# Tuning a minibinder against a Rhodobacterales site-specific recombinase

The starting design was a 77-residue minibinder with three helices and one strand, modelled against a site-specific recombinase from Rhodobacterales.

Target sequence: MPKGTLANRNQRAGRTRSTEPALLRGLIFTETGAAMTPHHTKKGNRRYCYYVSMDVIQKRPTAELRGPQRLPAAMVEEAVIGEIRRLLRTPEVIARTARALKKERPDLDEGTVTAALTQFDDLWKALIPAEQARVVQLLVARVTVGEDGLDIDLRHDGLGALASLMTPAREDAA

Starting binder: HYDYSWDEEDDPYYERVKEIADILNARNIRLRAVGDLGPEELIRAAARFISEHPEFGKIGELAAIVIAAIAVFAASQ

Predicted structure:
Amino acid sequence: MPKGTLANRNQRAGRTRSTEPALLRGLIFTETGAAMTPHHTKKGNRRYCYYVSMDVIQKRPTAELRGPQRLPAAMVEEAVIGEIRRLLRTPEVIARTARALKKERPDLDEGTVTAALTQFDDLWKALIPAEQARVVQLLVARVTVGEDGLDIDLRHDGLGALASLMTPAREDAA
Amino acid sequence: HYDYSWDEEDDPYYERVKEIADILNARNIRLRAVGDLGPEELIRAAARFISEHPEFGKIGELAAIVIAAIAVFAASQ
């Protein structure tokens, strides 16, 4: 339980939180397809961020809504990152990924790949918010919020798109 | 297990926060991989990205390795 162990420290020292980008902006939807957008509110000395469905913002009748229409941003963002971390800590995934990358780059050390996957959480925590948002945009295609849980669709073609946008180098192998 | 702290009685949506925490802790979270590229193409692209784009630093290396892991996961589905 990392920083949550000091949960009721409503101290004034943490006044900079409201400027963090919302990691799932543009990526999170209700199961009926309504976009959910970040919305900030203040209560006492604390600021809260929620993803709020456009159906609520546009005052669609309550009887037409399915599932949660407001989600605490920190909670759902941690759920998404946590599931990615669980995937990356799966021993079979780690071993097969390290082997597959070494086949393509024999000079790539399998220990380096293994360390990156097993240390994902530490690397994640070291990123600044803008960097975290870029990683999420590369890895997540969509989060769908349903009545009984979340569906998280991970992209596996995002790196190709990033490489295409950020470098003129030719992708080979026709 | 998600452990999430709130200033519960002051949160205007406290009751809904508890409901959502209960759903997430019941582990109704489903993860799948989507996209058109095959896993071999993704592995090759990830390896190339690491060598060709040092300007992205640790972020680029991490993203490439994670995408390769997602490709491995997708191949096992």
């Amino acid at each position: 339980m990392p920083k949550g162990t000091l949960a009721n420290r409503n101290q004034r020292a943490g006044r900079t939180r409201s400027t963090e980008p919302a990691l799932l902006r543009g990526l999170i939807f209700t199961e009926t397809g309504a976009a959910m957008t970040p919305h900030h509110t203040k209560k006492g000395n604390r600021r809260y961020c929620y993803y709020v469905s456009m159906d609520v913002i546009q005052k669609r009748p309550t009887a037409e809504l399915r599932g949660p229409q407001r989600l605490p941003a920190a909670m759902v963002e941690e759920a998404v990152i946590g599931e990615i971390r669980r995937l990356l800590r799966t021993p079979e995934v780690i071993a097969r990924t390290a082997r597959a990358l070494k086949k393509e780059r024999p000079d790539l050390d399998e220990g380096t790949v293994t360390a990156a996957l097993t240390q994902f959480d530490d690397l994640w925590k070291a990123l600044i918010p803008a960097e975290q948002a870029r990683v999420v945009q590369l890895l997540v295609a969509r989060v769908t919020v349903g009545e009984d849980g979340l569906d998280i669709d991970l992209r596996h073609d995002g790196l190709g798109a990033l490489a295409s946008l950020m470098t003129p180098a030719r992708e080979d192998a026709a | 297990h998600y452990d999430y702290s709130w200033d519960e009685e002051d949160d205007p949506y406290y009751e809904r926060v508890k409901e959502i925490a209960d759903i997430l802790n019941a582990r109704n979270i489903r993860l799948r991989a989507v996209g058109d590229l095959g896993p071999e193409e993704l592995i090759r692209a990830a390896a190339r990205f690491i060598s060709e784009h040092p300007e992205f630093g640790k972020i680029g290396e991490l993203a490439a390795i994670v995408i390769a892991a997602i490709a491995v996961f997708a191949a096992s589905q």

The binder's strand paired, backbone to backbone, with the target's Leu150 to His156. Its opening loop and helix 1 lay across the target's Tyr50, Pro72 and Met75, while helices 2 and 3 met a largely hydrophobic surface including Leu101, Phe120 and Leu162.

All structures and binding outcomes here were computed, not measured. Each round altered the best design so far, called the parent, and its changes were carried forward only if predicted binding improved.

## 1. Tyr2→Val/Arg48→Tyr

Predicted affinity following Tyr2→Val/Arg48→Tyr turned out essentially unchanged. In the opening loop, Tyr2 had touched the target's Ala79 and hydrogen-bonded to Glu83. Valine gave up that bond but rested against the target's Glu78 and Ala79, perhaps an even trade. Binder position 48, in helix 2, made no lasting contact with either side chain.

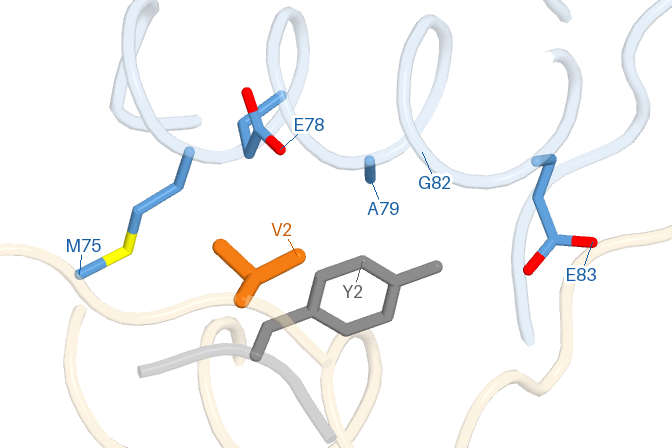
Tyr2→Val, with the old side chain in gray, the new one in orange and target residues, including Glu78, Ala79 and Glu83, in blue. The close-ups each come from a single predicted structure, whose polar contacts are dashed; the discussion ignores those that don't recur across predictions.

## 2. Glu52→Asp

Glu52→Asp seemed to leave predicted affinity where it was. Neither residue engaged the target steadily from this helix 2 position, so shortening the side chain while keeping its charge probably altered little.

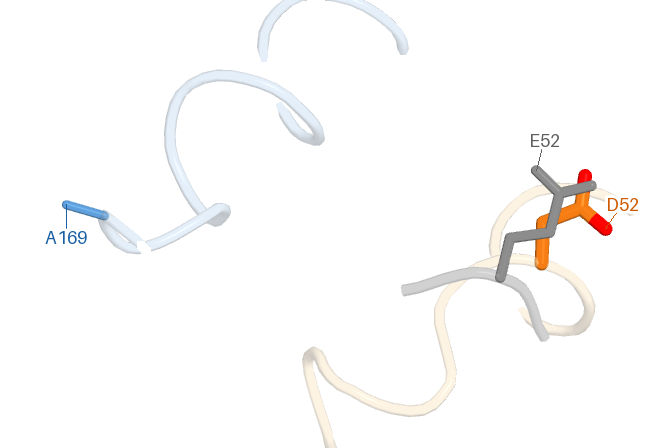
Glu52→Asp, shown with the target's Ala169.

## 3. Glu19→Arg/Ala63→Leu

The Glu19→Arg/Ala63→Leu variant's modelled engagement with the target intensified greatly, and it became the parent. In helix 3, Ala63 had only grazed the target's Leu138, whereas leucine reached Leu123 and Leu162. In helix 1, Glu19 had lacked a steady partner, whereas arginine hydrogen-bonded to the backbone of the target's Glu147.

Filling a hydrophobic gap and placing a positive charge near an acidic loop could both have helped, and this round could not separate them.

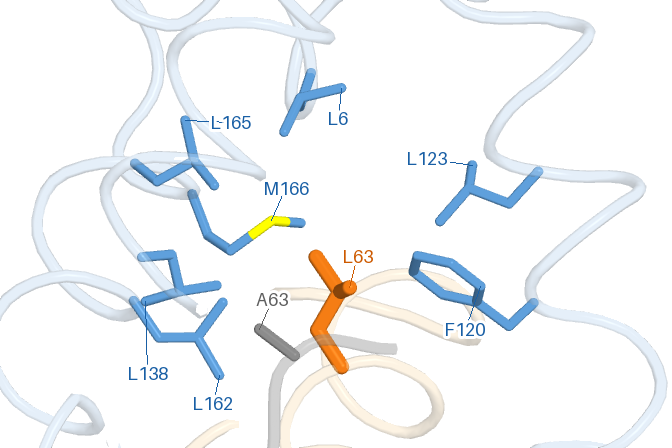
Ala63→Leu among the target's Leu123, Leu138 and Leu162.

## 4. Asp3→Leu/Phe49→Asn

By the model's reckoning, Asp3→Leu/Phe49→Asn made a weaker binder than the parent. From helix 2, Phe49 had covered the target's Leu159, Leu162 and Ala163, but the smaller, polar asparagine reached only Leu159. Binder loop position 3 had no steady contact before or after, making lost hydrophobic packing the likelier cause.

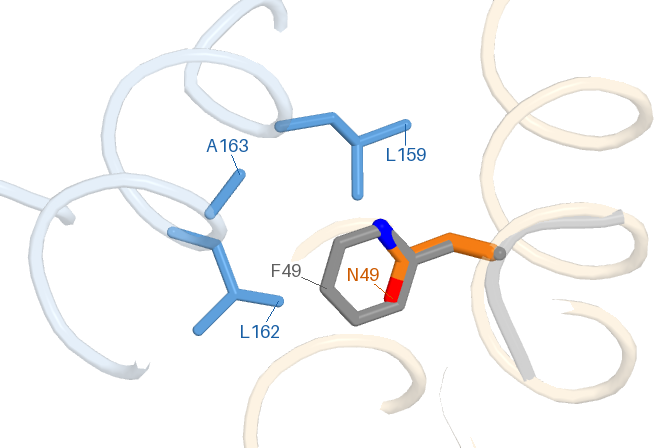
Phe49→Asn beside the target's Leu159, Leu162 and Ala163.

## 5. Leu31→Phe/Leu63→Glu

In the computational screen, Leu31→Phe/Leu63→Glu was predicted to weaken binding. On the binder's strand, Phe31 kept leucine's contacts with the target's Leu87, Ile152 and Leu154 and added Glu83 and Ile84. Glu63 left the target's Leu123 and hydrogen-bonded to its backbone from Gly160 to Ala163.

Those bonds may not have repaid the cost of stripping water from a carboxylate in hydrophobic surroundings. Crowding by the new ring was also possible.

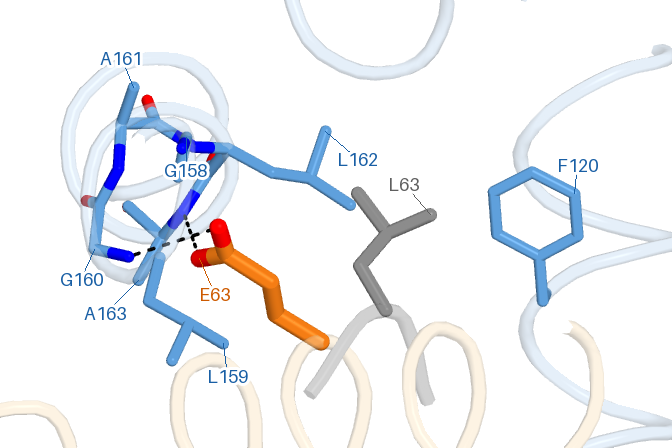
Leu63→Glu near the target's Gly158 to Ala163.

## 6. Leu62→Ile

Computed affinity after Leu62→Ile came out about the same. This helix 3 residue stayed against the target's Ala116 while exchanging Gln119 and Phe120 for Leu123. The surface apparently accepted either branching pattern in a hydrophobic side chain of this size.

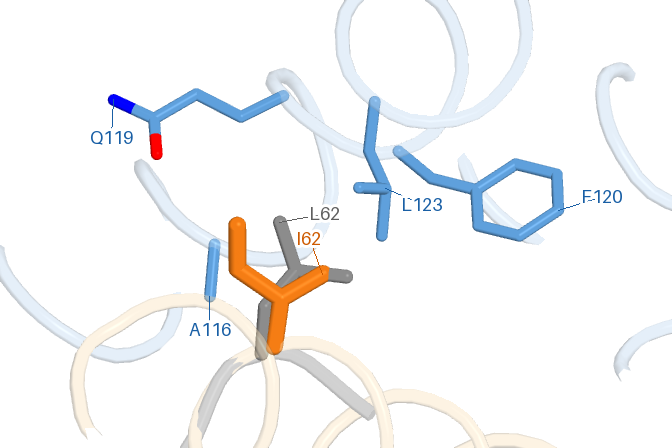
Leu62→Ile with the target's Ala116, Gln119, Phe120 and Leu123.

## 7. Tyr2→Asn/Leu63→Tyr

Tyr2→Asn/Leu63→Tyr appeared to leave predicted affinity far lower. In this parent, Tyr2 only brushed the target's Arg70, and asparagine found no steady partner. Tyr63 kept the target's Leu162 but traded Leu123 for Val135 and Leu138, and the backbone bond between the binder's Val34 and the target's His156 disappeared. A bulky ring with a polar tip may have fitted poorly among the leucines, although the loop change could have contributed.

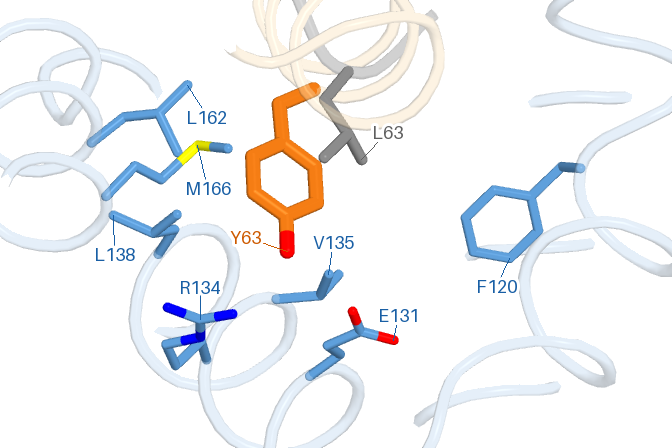
Leu63→Tyr among the target's Val135, Leu138 and Leu162.

## 8. Ala21→Gln

The Ala21→Gln variant's modelled engagement likely remained steady. Alanine in helix 1 had sat against the target's Met75, which glutamine merely skimmed. The longer, polar side chain gained no partner and seemed simply to be tolerated.

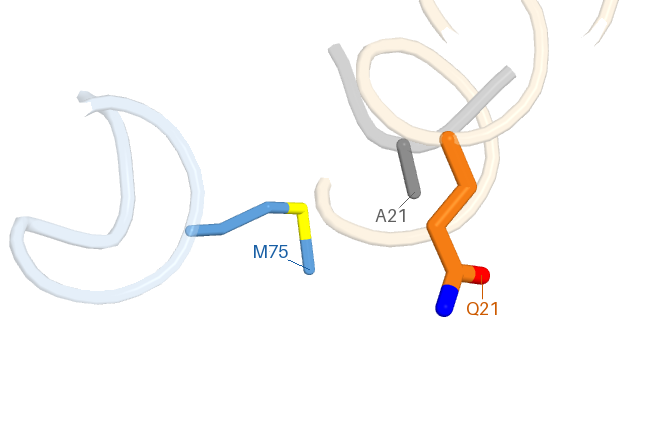
Ala21→Gln next to the target's Met75.

## 9. Arg19→His/Ala69→Met

The model rated the Arg19→His/Ala69→Met variant about as good a binder as the parent. His19 preserved the hydrogen bond to the target's Glu147 backbone. In helix 3, Ala69 had touched the target's Thr97 and Leu117; methionine lost Leu117 but spread to Leu88, Val93, Ile94, Val113 and Ala116. The contacts did not explain why this wider reach brought no net gain.

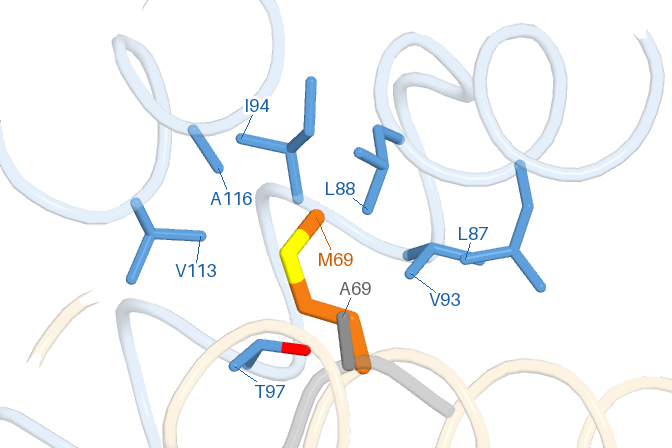
Ala69→Met among the target's Leu88, Val93, Thr97 and Val113.

## 10. Gly35→Ser/Ser51→Ala

Gly35→Ser/Ser51→Ala was predicted to leave binding about unchanged. Just past the binder's strand, Gly35 had scarcely met the target's His156 and Asp157. Serine hydrogen-bonded to that histidine, but the binder's neighbouring Val34 and Asp36 lost backbone bonds to the target, possibly cancelling the gain. In helix 2, both Ser51 and Ala51 only grazed the target's Arg105.

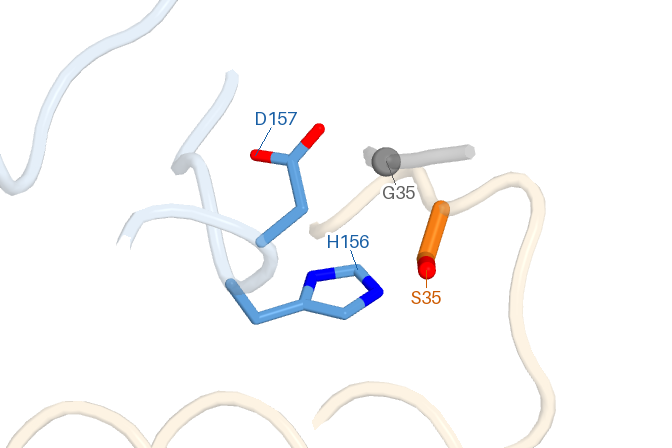
Gly35→Ser beside the target's His156 and Asp157.

## 11. Ile23→Met/Ser51→Arg

Predicted affinity following Ile23→Met/Ser51→Arg turned out much the same. In helix 1, methionine lay against the target's Asp148 and Gly149, as isoleucine had. Arg51 brought a like charge near the target's Arg105 without evident net cost. The binder's Arg19 also lost its bond to the target's Glu147 backbone, suggesting that this bond was dispensable.

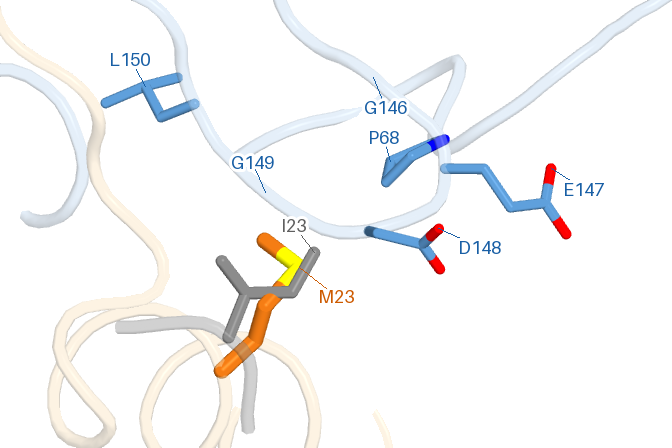
Ile23→Met near the target's Glu147, Asp148 and Gly149.

## 12. Arg16→Asp

Arg16→Asp seemed to leave predicted affinity higher, and this variant became the parent. From helix 1, arginine had touched the target's Pro68 and Gln69 and hydrogen-bonded to the Gly67 backbone. Aspartate kept that packing, bonded instead to the backbone of the target's Gln69 and Arg70, and formed a salt bridge with Arg70.

As the only change, it earned the credit. A short carboxylate probably suited this site because it could accept bonds from backbone amides while pairing with a positive charge.

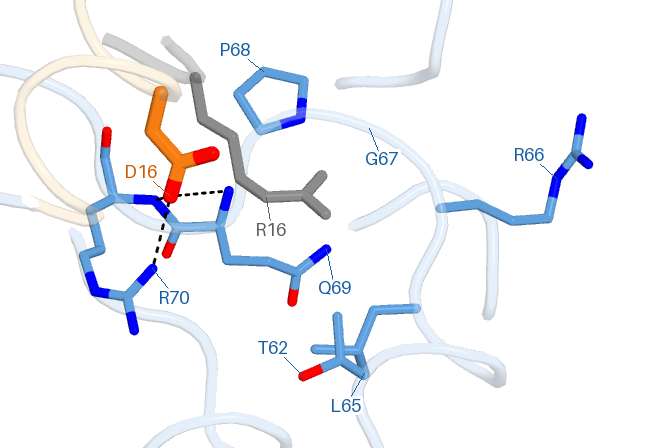
Arg16→Asp beside the target's Gly67, Pro68, Gln69 and Arg70.

## 13. Asp16→Asn/Ala74→Thr

The Asp16→Asn/Ala74→Thr variant's modelled engagement likely faded. Asparagine, similar in size to aspartate but neutral, still touched the target's Arg70 yet lost the salt bridge and backbone bonds. This supported a role for the charge, though not conclusively: in helix 3, Thr74 also loosened the contact that alanine had made with the target's His156.

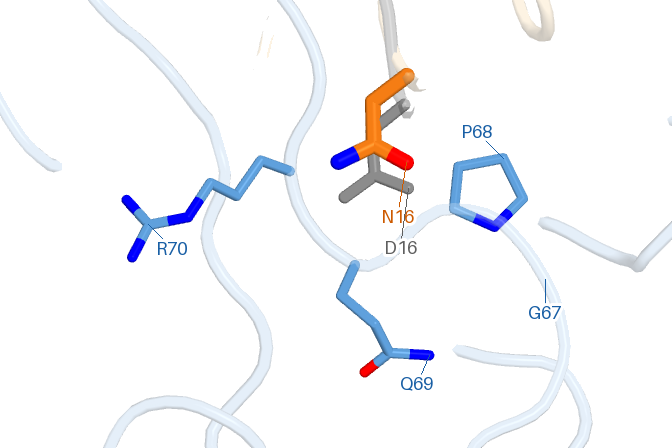
Asp16→Asn with the target's Pro68, Gln69 and Arg70.

## 14. Trp6→Phe/Ile20→Phe

By the model's reckoning, the Trp6→Phe/Ile20→Phe variant bound about as well as the parent. In the opening loop, Trp6 had brushed the target's Lys43, while phenylalanine settled on Tyr50. In helix 1, Phe20 extended beyond isoleucine's target partner, Leu71, to Met75, Val76, Val145 and Leu150. The binder's Ala21 lost its own contact with Met75, so the ring may partly have redistributed existing packing.

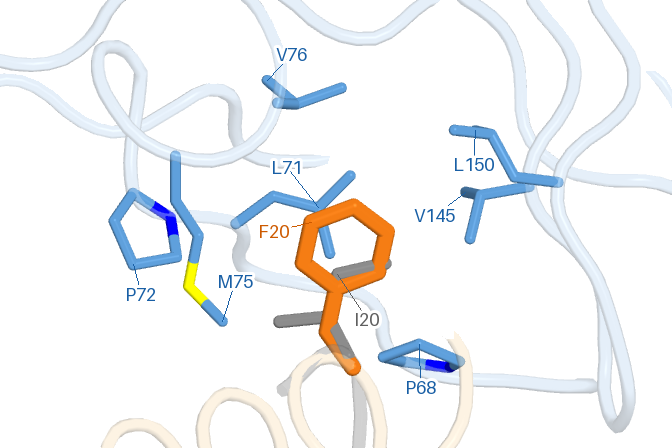
Ile20→Phe among the target's Leu71, Met75, Val76, Val145 and Leu150.

## 15. Asp7→Ile/Leu42→Thr

In the screen, Asp7→Ile/Leu42→Thr was predicted to strengthen binding, and both changes were kept. In helix 2, Leu42 had leaned on the target's His156 and Asp157; threonine retained the histidine contact and added a hydrogen bond to it. In the opening loop, Asp7 had no steady partner in this parent, and isoleucine just reached the target's Tyr50. A small hydroxyl-bearing residue plausibly suited the polar histidine, but neither change was tested alone.

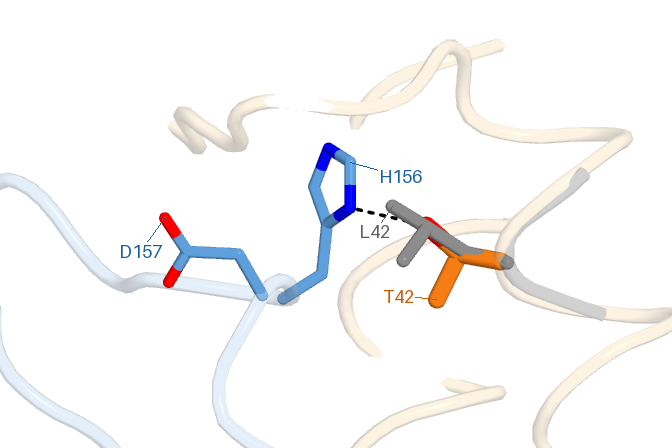
Leu42→Thr beside the target's His156 and Asp157.

## The final design

The best design carried Asp7→Ile/Arg16→Asp/Glu19→Arg/Leu42→Thr/Ala63→Leu. Its predicted binding was far better than the starting design's, and its interface was modelled with confidence.

Final binder: HYDYSWIEEDDPYYEDVKRIADILNARNIRLRAVGDLGPEETIRAAARFISEHPEFGKIGELLAIVIAAIAVFAASQ

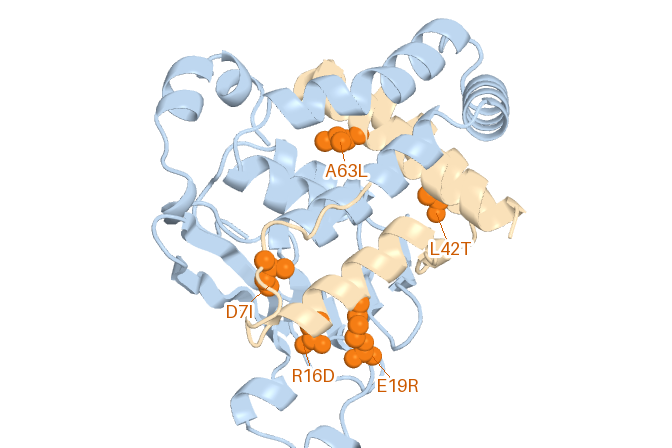
The final complex, with the target in pale blue, the binder in pale orange and side chains that differ from the start as orange spheres.

## What this target wants

The predictions favored a binder whose strand, around positions 28 to 34, paired with the target's, and whose helices covered the hydrophobic surface around the target's Leu162. There, the best designs had leucine at binder position 63 and phenylalanine at 49. Variants with alanine, glutamate or tyrosine at 63, or asparagine at 49, fared worse, though each comparison included a second change.

At polar sites, the clearest preference was for aspartate at binder position 16, facing the target's Arg70, over arginine and probably asparagine. The binder's Arg19 near the target's Glu147, Thr42 against the target's His156, and Ile7 in the loop were favored only as members of pairs.

Larger side chains at binder positions 20, 21 and 69 brought no evident benefit. Overall, the predictions favored matching each site's size and polarity, and avoiding charged or polar groups at binder positions 49 and 63.